Interviewer: The starting design is a 76-residue minibinder against a putative 3-methyladenine DNA glycosylase.

The target sequence is: MAKRLGRRILSQPAVILAPQLLGKLLCRRTGQGILKYRIMETECYYGEEDTACHASKGKTQRTKVLYEKGGTSYVYLCYGMHCLFNVVSGKEGHPEAVLIRGVTGYNGPGKLTRAMKIDRSLNGEDMAGSRELWLEDDGCRPLYVTAKRVGIDYATEEYRDILWRFIVDDGRYKPAK

The binder begins as: MKRHGLNKKEDKLYKKLLKLLRKQDKEEEEEEDDDDDDDESYPSAAEVFENFVEVNKGINYRQLMILYKIIEEFLQ

Modelled complex:
């Protein structure tokens, strides 16, 4: 019934993958069992040309994961407090990713990673084959709305204004921002 | 003619991008026909793009050009 997302799907452009991930199950193996939460909110970050993307400042120790093959997890610590989880997308060598901003029950990117025990030890994990962190499709195809990405006032107008945030529209999920 | 709230120039670019995505989706589908799948539950890239434009009523020519360049680069 549920079908694991593989390399082909996860290597699509972030602008295609981001809305596709809405309704998919984010799966995390823990010592107490497998946690599965439905993705409700995503954001697309595209490459070095996207002034909101970490890669716009070039390839660094932090951003080198973004250049990995599609399906690689990119987990970084924000403000010294919150891990933020991204799915690297696109072709290897081209830095782009989908940020997971919310799942059922947890409408913040730091809230969901804490609830799912996702931290930097999973940075660089290959989700196409990982036994620790992966995505599943059980056929859920939710309606969604678009919005501007969050926390990118520093980006140029073109990338600040583009609606690359995707939010499930089911009358119950409420994004934090 | 306005489709999805697009002016003539935007609509032309939208149709060009959609045709490109549909061609790629068909090629991928043909490569997988040997495995006898009954139904693909994934929306195609073209379907995702169509829905994105439908939902994003304020999309303009520059934004469509960004999407076109992203897809064109990916497919090459």
């Amino acid at each position: 019934m549920a079908k694991r997302l593989g390399r082909r799907i996860l290597s699509q452009p972030a602008v295609i993958l981001a809305p596709q991930l809405l309704g998919k199950l984010l799966c995390r193996r823990t010592g107490q069992g497998i946690l599965k939460y439905r993705i409700m909110e995503t954001e697309c970050y595209y490459g070095e040309e996207d002034t909101a993307c970490h890669a716009s400042k070039g390839k660094t120790q932090r951003t080198k994961v973004l250049y990995e093959k599609g399906g690689t997890s990119y987990v970084y610590l924000c403000y010294g407090m919150h891990c933020l989880f991204n799915v690297v997308s696109g072709k290897e060598g081209h830095p782009e990713a989908v940020l997971i901003r919310g799942v059922t029950g947890y409408n913040g990117p730091g809230k969901l990673t804490r609830a799912m025990k996702i931290d930097r030890s999973l940075n660089g994990e290959d989700m196409a084959g990982s036994r620790e962190l992966w995505l599943e499709d059980d056929g859920c195809r939710p309606l969604y709305v678009t919005a501007k990405r969050v926390g990118i006032d520093y980006a140029t107008e073109e990338y600040r204004d583009i609606l690359w945030r995707f939010i499930v529209d089911d009358g119950r999920y409420k994004p934090a921002k | 003619m306005k489709r999805h709230g697009l002016n003539k120039k935007e609509d032309k670019l939208y149709k060009k991008l959609l045709k490109l995505l549909r061609k790629q989706d068909k090629e991928e589908e043909e490569e997988e026909d040997d495995d006898d799948d009954d139904d693909e539950s994934y929306p195609s890239a073209a379907e995702v793009f169509e829905n994105f434009v439908e939902v994003n009523k304020g999309i303009n020519y520059r934004q469509l050009m960004i999407l076109y360049k992203i897809i064109e680069e990916f497919l090459q």

How does it sit?

Designer: Mainly through helices 3 and 4. In helix 3, Val48 lies against the target's Ile16, Pro19 and Gln20, and Phe52 against its Thr146 and Phe166. Helix 4 brings Ile66, Leu67 and Ile70 to the target's Trp164, and Phe74 to the area around its Pro13. From a loop, the binder's Tyr42 reaches the target's Leu5 and Ile9. All structures and binding effects here are computed predictions, not laboratory measurements.

Interviewer: What happens with p.Glu28Leu?

Designer: Glu28, in helix 1, has no lasting contact with the target. The mutation is predicted to improve binding, and this variant becomes the parent, the best design so far. Leu28 rests against the target's Arg8, probably offering a nonpolar surface to arginine's long hydrocarbon stem. Elsewhere, the binder's Glu47 gains a salt bridge to the target's Arg141, while Ser41 loses its backbone hydrogen bond to that residue.

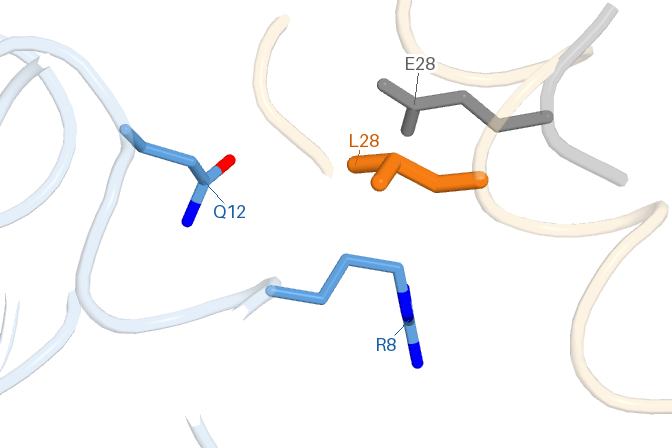
The p.Glu28Leu site, with the old side chain in gray, the new one in orange, and the target's Arg8 and Gln12 in blue. Only one of the repeated predictions is pictured each time, with dashes for its possible hydrogen bonds; the description keeps to bonds found in a majority of the models.

Interviewer: What about p.Val48Ser?

Designer: Val48 covers the target's Ile16, Pro19 and Gln20. Computed binding is about the same, so the parent stays. Serine forms a hydrogen bond to Gln20 but no longer reaches Ile16 or Pro19. The polar gain may simply offset the lost nonpolar contact.

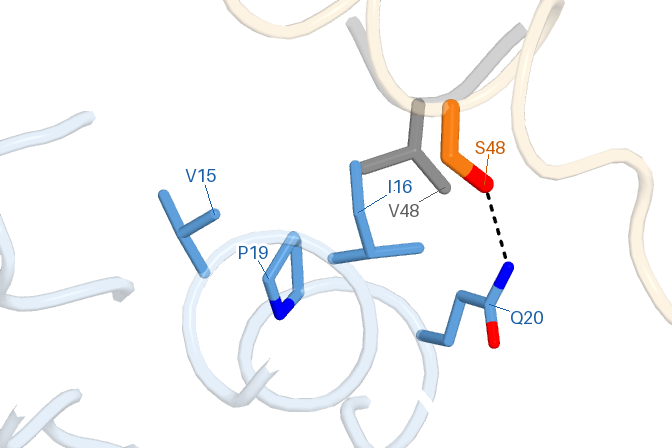
The p.Val48Ser site with the target's Val15, Ile16, Pro19 and Gln20.

Interviewer: How does p.Pro43Asp + p.Val55Ala fare?

Designer: Pro43, in a loop, lies against the target's Arg141 and hydrogen-bonds through its backbone to Gln20. Val55, in helix 3, only grazes the target's Tyr144 and Thr146. The predicted loss is large, and the variant has no reliable placement on the target. Proline's rigid ring may hold the loop in shape, but neither mutation can be blamed separately.

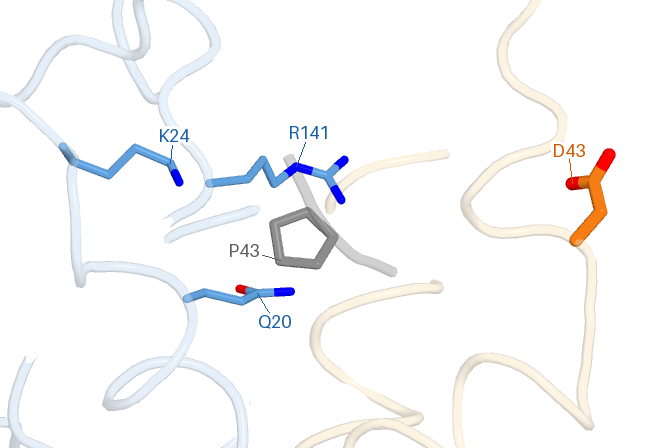
The p.Pro43Asp site, overlaid on the parent's pose, with the target's Gln20, Lys24 and Arg141.

Interviewer: And p.Glu40Arg + p.Ile70Ala?

Designer: Glu40, in helix 2, just brushes the target's Arg141, while Ile70, in helix 4, sits against its Tyr46 and Trp164. The modelled interface deteriorates. Arg40 makes only a glancing contact with the target's Asp137, and Ala70 keeps Tyr46 but loses Trp164. A methyl group may be too small for that aromatic site, though the charge reversal could also contribute.

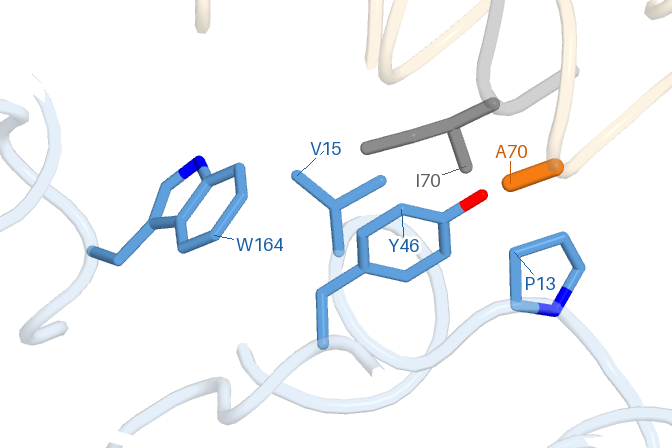
The p.Ile70Ala site with the target's Pro13, Val15, Tyr46 and Trp164.

Interviewer: What does p.Glu40Arg + p.Ile70Met do?

Designer: It replaces the same peripheral glutamate and the same isoleucine beside the target's two rings. Computed binding goes down. Arg40 hardly reaches the target's Arg141, and Met70 contacts its Ala14, Val15 and Tyr46 but not Trp164. Length apparently does not substitute for shape, although both pairs contain Arg40, which could account for either loss.

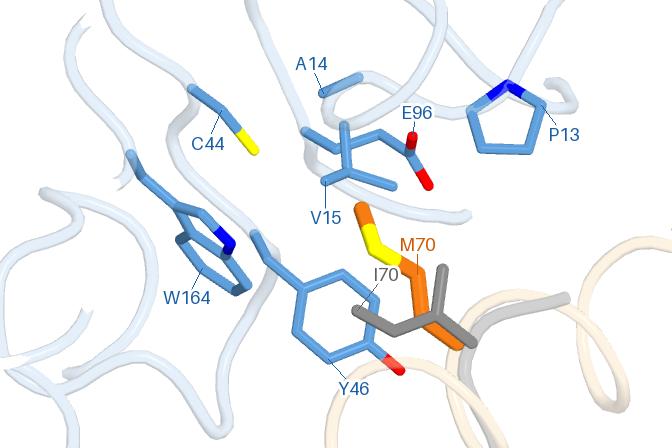
The p.Ile70Met site with nearby target residues, including Ala14, Val15, Tyr46 and Trp164.

Interviewer: What comes of p.Val48Thr?

Designer: The parent still has valine against the target's Ile16, Pro19 and Gln20. This mutation brings a large predicted gain and is carried forward. Threonine keeps all three contacts and adds a hydrogen bond to Gln20. It is branched like valine but has a hydroxyl like serine, so it probably makes the polar bond without giving up the packing. Elsewhere, the binder's Leu67 gains contact with the target's Trp164, and the Glu47 salt bridge disappears.

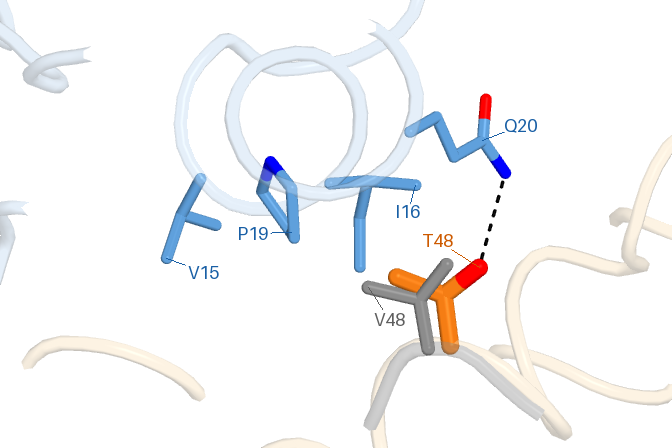
The p.Val48Thr site with the target's Val15, Ile16, Pro19 and Gln20.

Interviewer: How about p.Ile70Pro?

Designer: Here the isoleucine against the target's Tyr46 and Trp164 changes alone. The mutation is predicted to impair binding severely. Pro70 retains only Tyr46. Proline also lacks the backbone amide hydrogen that a helix needs, so it may distort helix 4 as well as leaving Trp164 less covered.

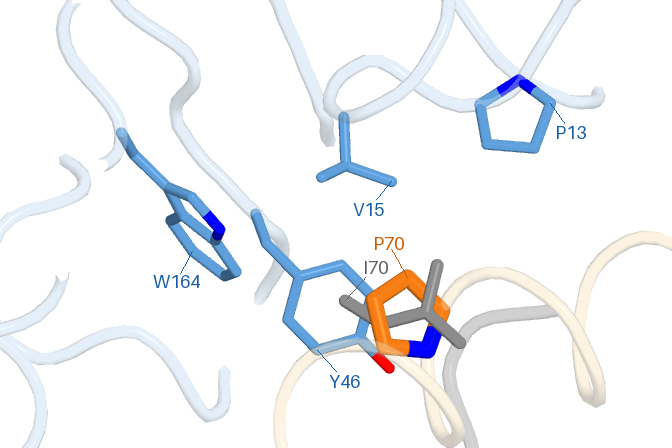
The p.Ile70Pro site with the target's Pro13, Val15, Tyr46 and Trp164.

Interviewer: What is the effect of p.Gln24Arg?

Designer: The binder's Gln24, in helix 1, has no consistent partner on the target. The modelled interface is essentially unchanged, and the parent stays. Arginine finds no steady partner either, which probably explains why the added charge matters so little.

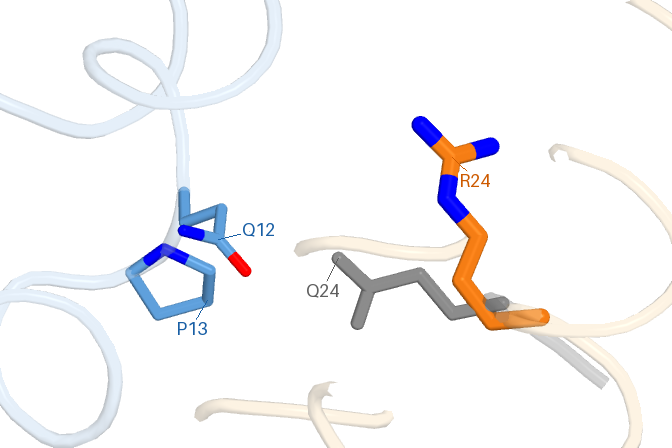
The p.Gln24Arg site with the target's Gln12 and Pro13.

Interviewer: Where does p.Asn56Gln + p.Gln63Tyr lead?

Designer: Asn56, in a loop, touches the target's Leu163, and Gln63, in helix 4, touches its Ile162. The result is a predicted loss, despite new contacts. Gln56 adds the target's Thr146 and a hydrogen bond to the Leu163 backbone, while Tyr63 stacks up against Trp164 and hydrogen-bonds to it. However, the binder's Val55 loses the target's Val145, and Leu67 loses Trp164. The larger side chains may displace useful neighbors, though their individual effects are unknown.

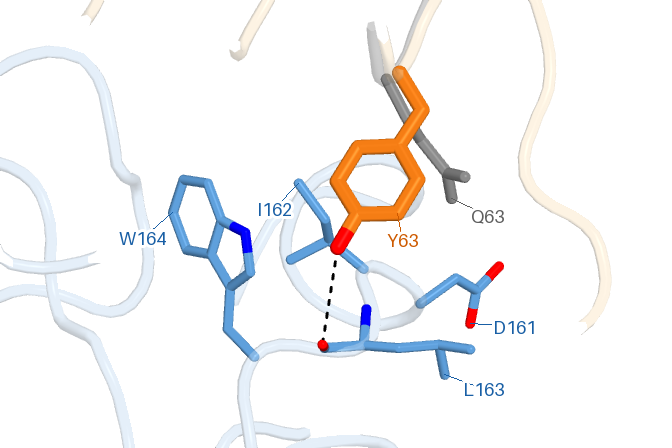
The p.Gln63Tyr site with the target's Asp161, Ile162, Leu163 and Trp164.

Interviewer: What about p.Ile70Asn?

Designer: This puts an amide where isoleucine meets the target's Tyr46 and Trp164. Computed binding drops sharply, and no dependable bound arrangement emerges. A polar group is probably a poor match for a site that holds a branched hydrocarbon against aromatic rings.

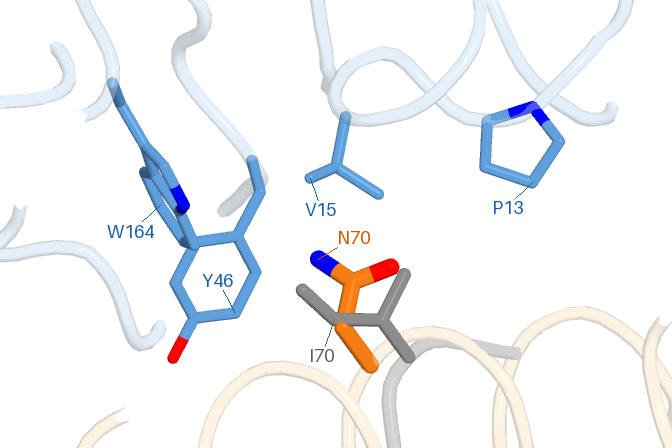
The p.Ile70Asn site with the target's Pro13, Val15, Tyr46 and Trp164.

Interviewer: And p.Ile70Leu?

Designer: The side chain facing those two rings keeps its size and moves its branch point. The modelled interface deteriorates greatly. Yet Leu70 still touches both and adds a backbone hydrogen bond to the target's Tyr46, while the binder's Glu73 loses its own hydrogen bond to that tyrosine. These contacts do not fully explain so large a loss. I infer that isoleucine's exact shape matters, beyond its being hydrophobic.

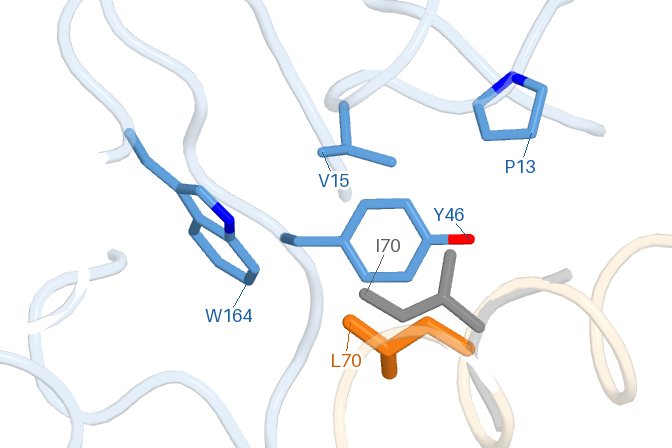
The p.Ile70Leu site with the target's Pro13, Val15, Tyr46 and Trp164.

Interviewer: What happens with p.Leu28Tyr + p.Arg62Leu?

Designer: Leu28 leans on the target's Arg8. Arg62, in helix 4, lies along the target's Glu158 and forms a salt bridge with it. The pair is predicted to impair binding heavily, leaving the binder's position uncertain. Leucine cannot supply the salt bridge, and tyrosine may be too bulky beside Arg8, but this trial cannot separate those explanations.

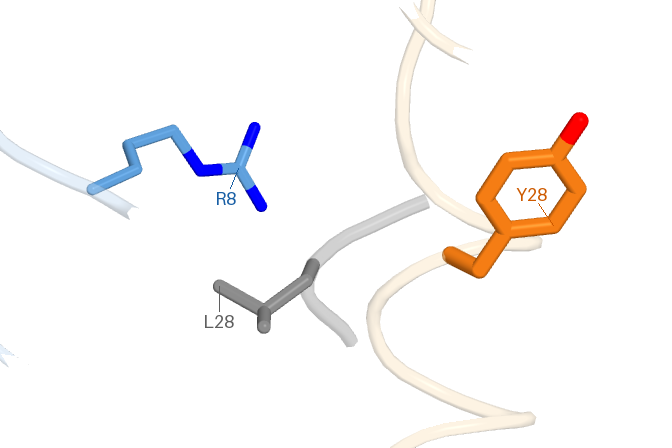
The p.Leu28Tyr site, overlaid on the parent's pose, with the target's Arg8.

Interviewer: How does p.Asn51Gln compare?

Designer: Asn51, in helix 3, touches the target's Tyr144 and hydrogen-bonds to it. Computed binding holds steady, and the mutation is not kept. The longer glutamine stays against the ring but loses the hydrogen bond, suggesting that this bond contributes little.

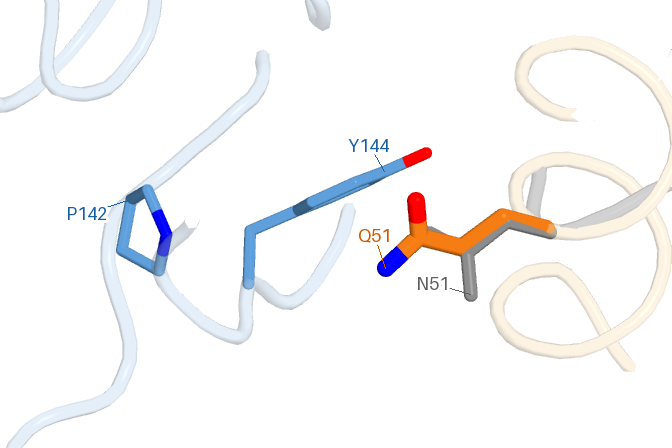
The p.Asn51Gln site with the target's Pro142 and Tyr144.

Interviewer: What does p.Glu32Ala + p.Tyr42Phe do?

Designer: Both are loop positions. Glu32 forms a salt bridge with the target's Arg8 in the starting design, but only skims it in the parent. Tyr42 nestles among the target's Leu5, Ile9, Lys24 and Asp137. The modelled interface improves, and both mutations enter the parent. Ala32 remains marginal, while Phe42 keeps all of tyrosine's partners and adds the target's Gln20. Removing the hydroxyl may help the ring settle into this partly nonpolar site, but neither mutation appears alone, so the credit stays with the pair.

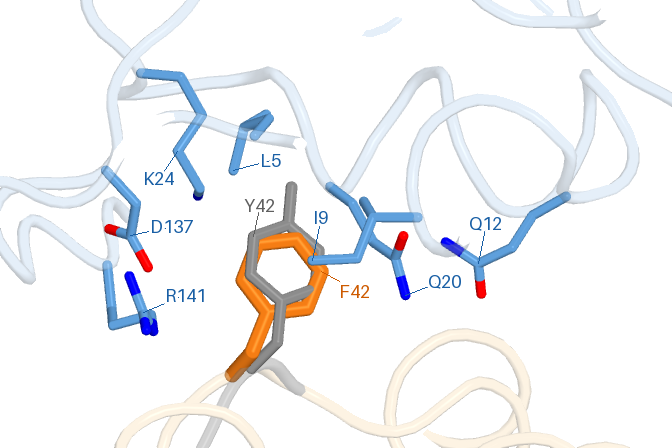
The p.Tyr42Phe site with surrounding target residues, including Leu5, Ile9, Gln20, Lys24 and Asp137.

Interviewer: What about p.Ser41Thr + p.Gln76Glu?

Designer: In this parent, Ser41 in helix 2 again has its backbone hydrogen bond to the target's Arg141, and the terminal Gln76 scarcely meets the target's Lys91. There is no clear predicted change, so the parent stands. Thr41 preserves the bond, and Glu76 makes a backbone hydrogen bond to Lys91. A contact at a presumably mobile chain end may be worth little.

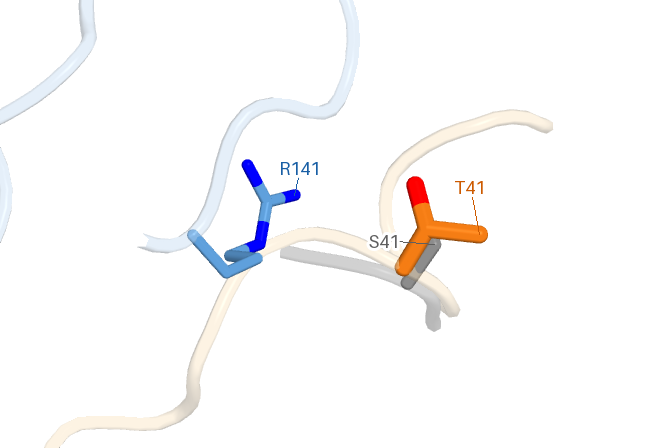
The p.Ser41Thr site with the target's Arg141.

Interviewer: And p.Phe74Trp?

Designer: Phe74, in helix 4, spans the target's Ser11, Gln12, Pro13, Gly90 and Lys91, with a backbone hydrogen bond to Lys91. Computed binding stays level, and phenylalanine remains. Tryptophan loses Ser11 and Gly90 but keeps the rest, while the binder's Ile70 and Ile71 gain contact with the target's Pro13 and Ile16, respectively. The site seems to accept a larger ring without rewarding it.

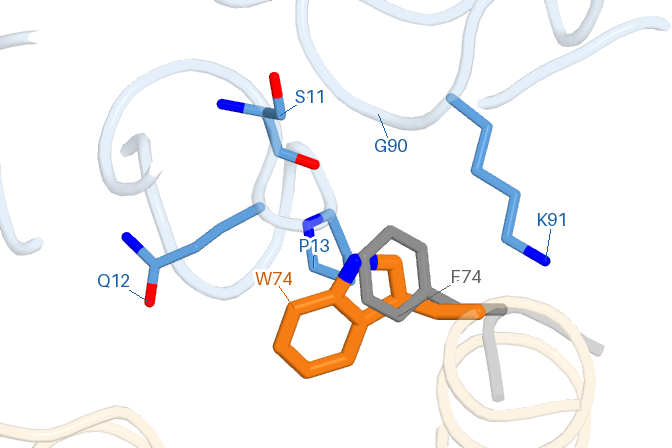
The p.Phe74Trp site with the target's Ser11, Gln12, Pro13, Gly90 and Lys91.

Interviewer: What comes of p.Ser41Gly?

Designer: It removes the side chain from a residue that hydrogen-bonds to the target's Arg141. The modelled interface is much as before, and the parent is retained. Glycine makes the same bond. Because that bond uses the backbone, serine, threonine and glycine can apparently all serve.

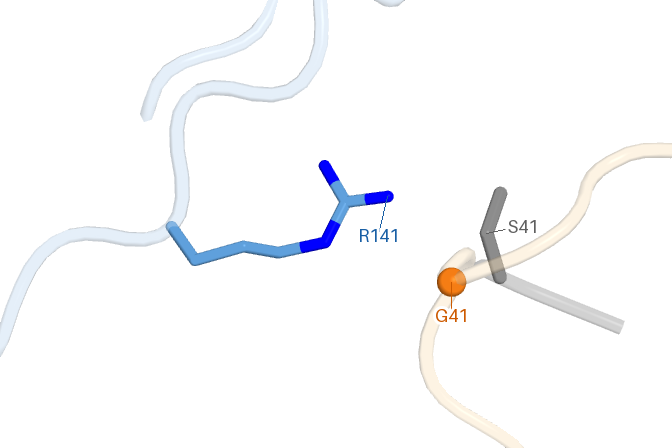
The p.Ser41Gly site with the target's Arg141.

Interviewer: How does p.Ile66Val + p.Phe74Asp fare?

Designer: Ile66, in helix 4, contacts the target's Glu158, Ile162 and Trp164, while Phe74 covers the patch around its Pro13 and Lys91. The predicted loss is large. Val66 reaches only Trp164, and Asp74 keeps just Pro13 and the backbone bond to Lys91. The binder's Leu28 and Leu67 also lose their contacts with the target's Arg8 and Trp164. Reduced nonpolar coverage is the likely cause, though either mutation could dominate.

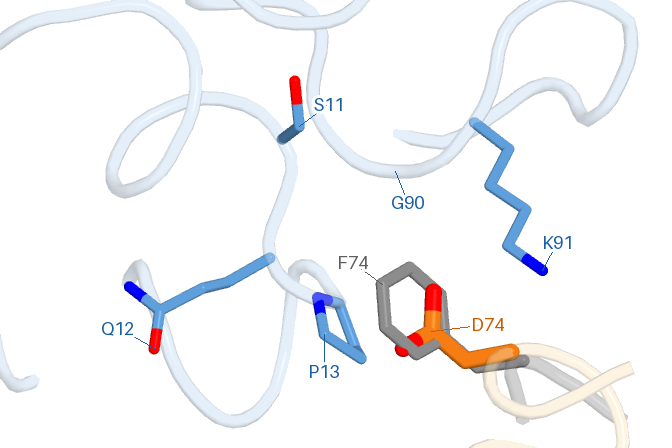
The p.Phe74Asp site with the target's Ser11, Gln12, Pro13, Gly90 and Lys91.

Interviewer: Which design is best overall?

Designer: The one carrying p.Glu28Leu + p.Glu32Ala + p.Tyr42Phe + p.Val48Thr. Its predicted binding is far better than the starting design's, and its interface is modelled with confidence.

Its sequence is: MKRHGLNKKEDKLYKKLLKLLRKQDKELEEEADDDDDDDESFPSAAETFENFVEVNKGINYRQLMILYKIIEEFLQ

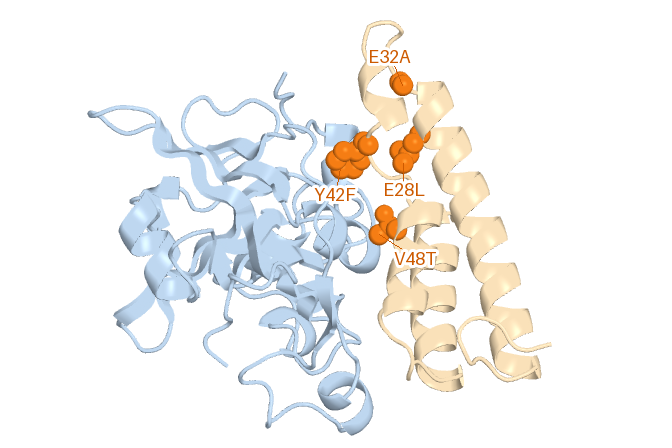
The whole final complex, with the target in pale blue, the binder in pale orange, and side chains that differ from the start as orange spheres.

Interviewer: So what does this target want from a binder?

Designer: The predictions favor close-fitting nonpolar side chains with well-placed polar groups. Binder position 48 does best with threonine, which covers the target's Ile16 and Pro19 while hydrogen-bonding to Gln20. Position 70 favors isoleucine against the target's Tyr46 and Trp164, with Ile66 and Leu67 also covering that tryptophan. Position 74 takes either phenylalanine or tryptophan over the target's Pro13. Leu28 suits the target's Arg8, and Phe42, introduced together with Ala32, suits the site by its Leu5 and Ile9.

Pro43 and Arg62 are prudent to keep, although the evidence comes from paired mutations. Binder positions 24, 41, 51 and 76 look tolerant. The predictions argue against proline, asparagine or even leucine at 70, against shrinking 66 and 74 together, and against enlarging 56 and 63 together, where new contacts come at the expense of existing packing.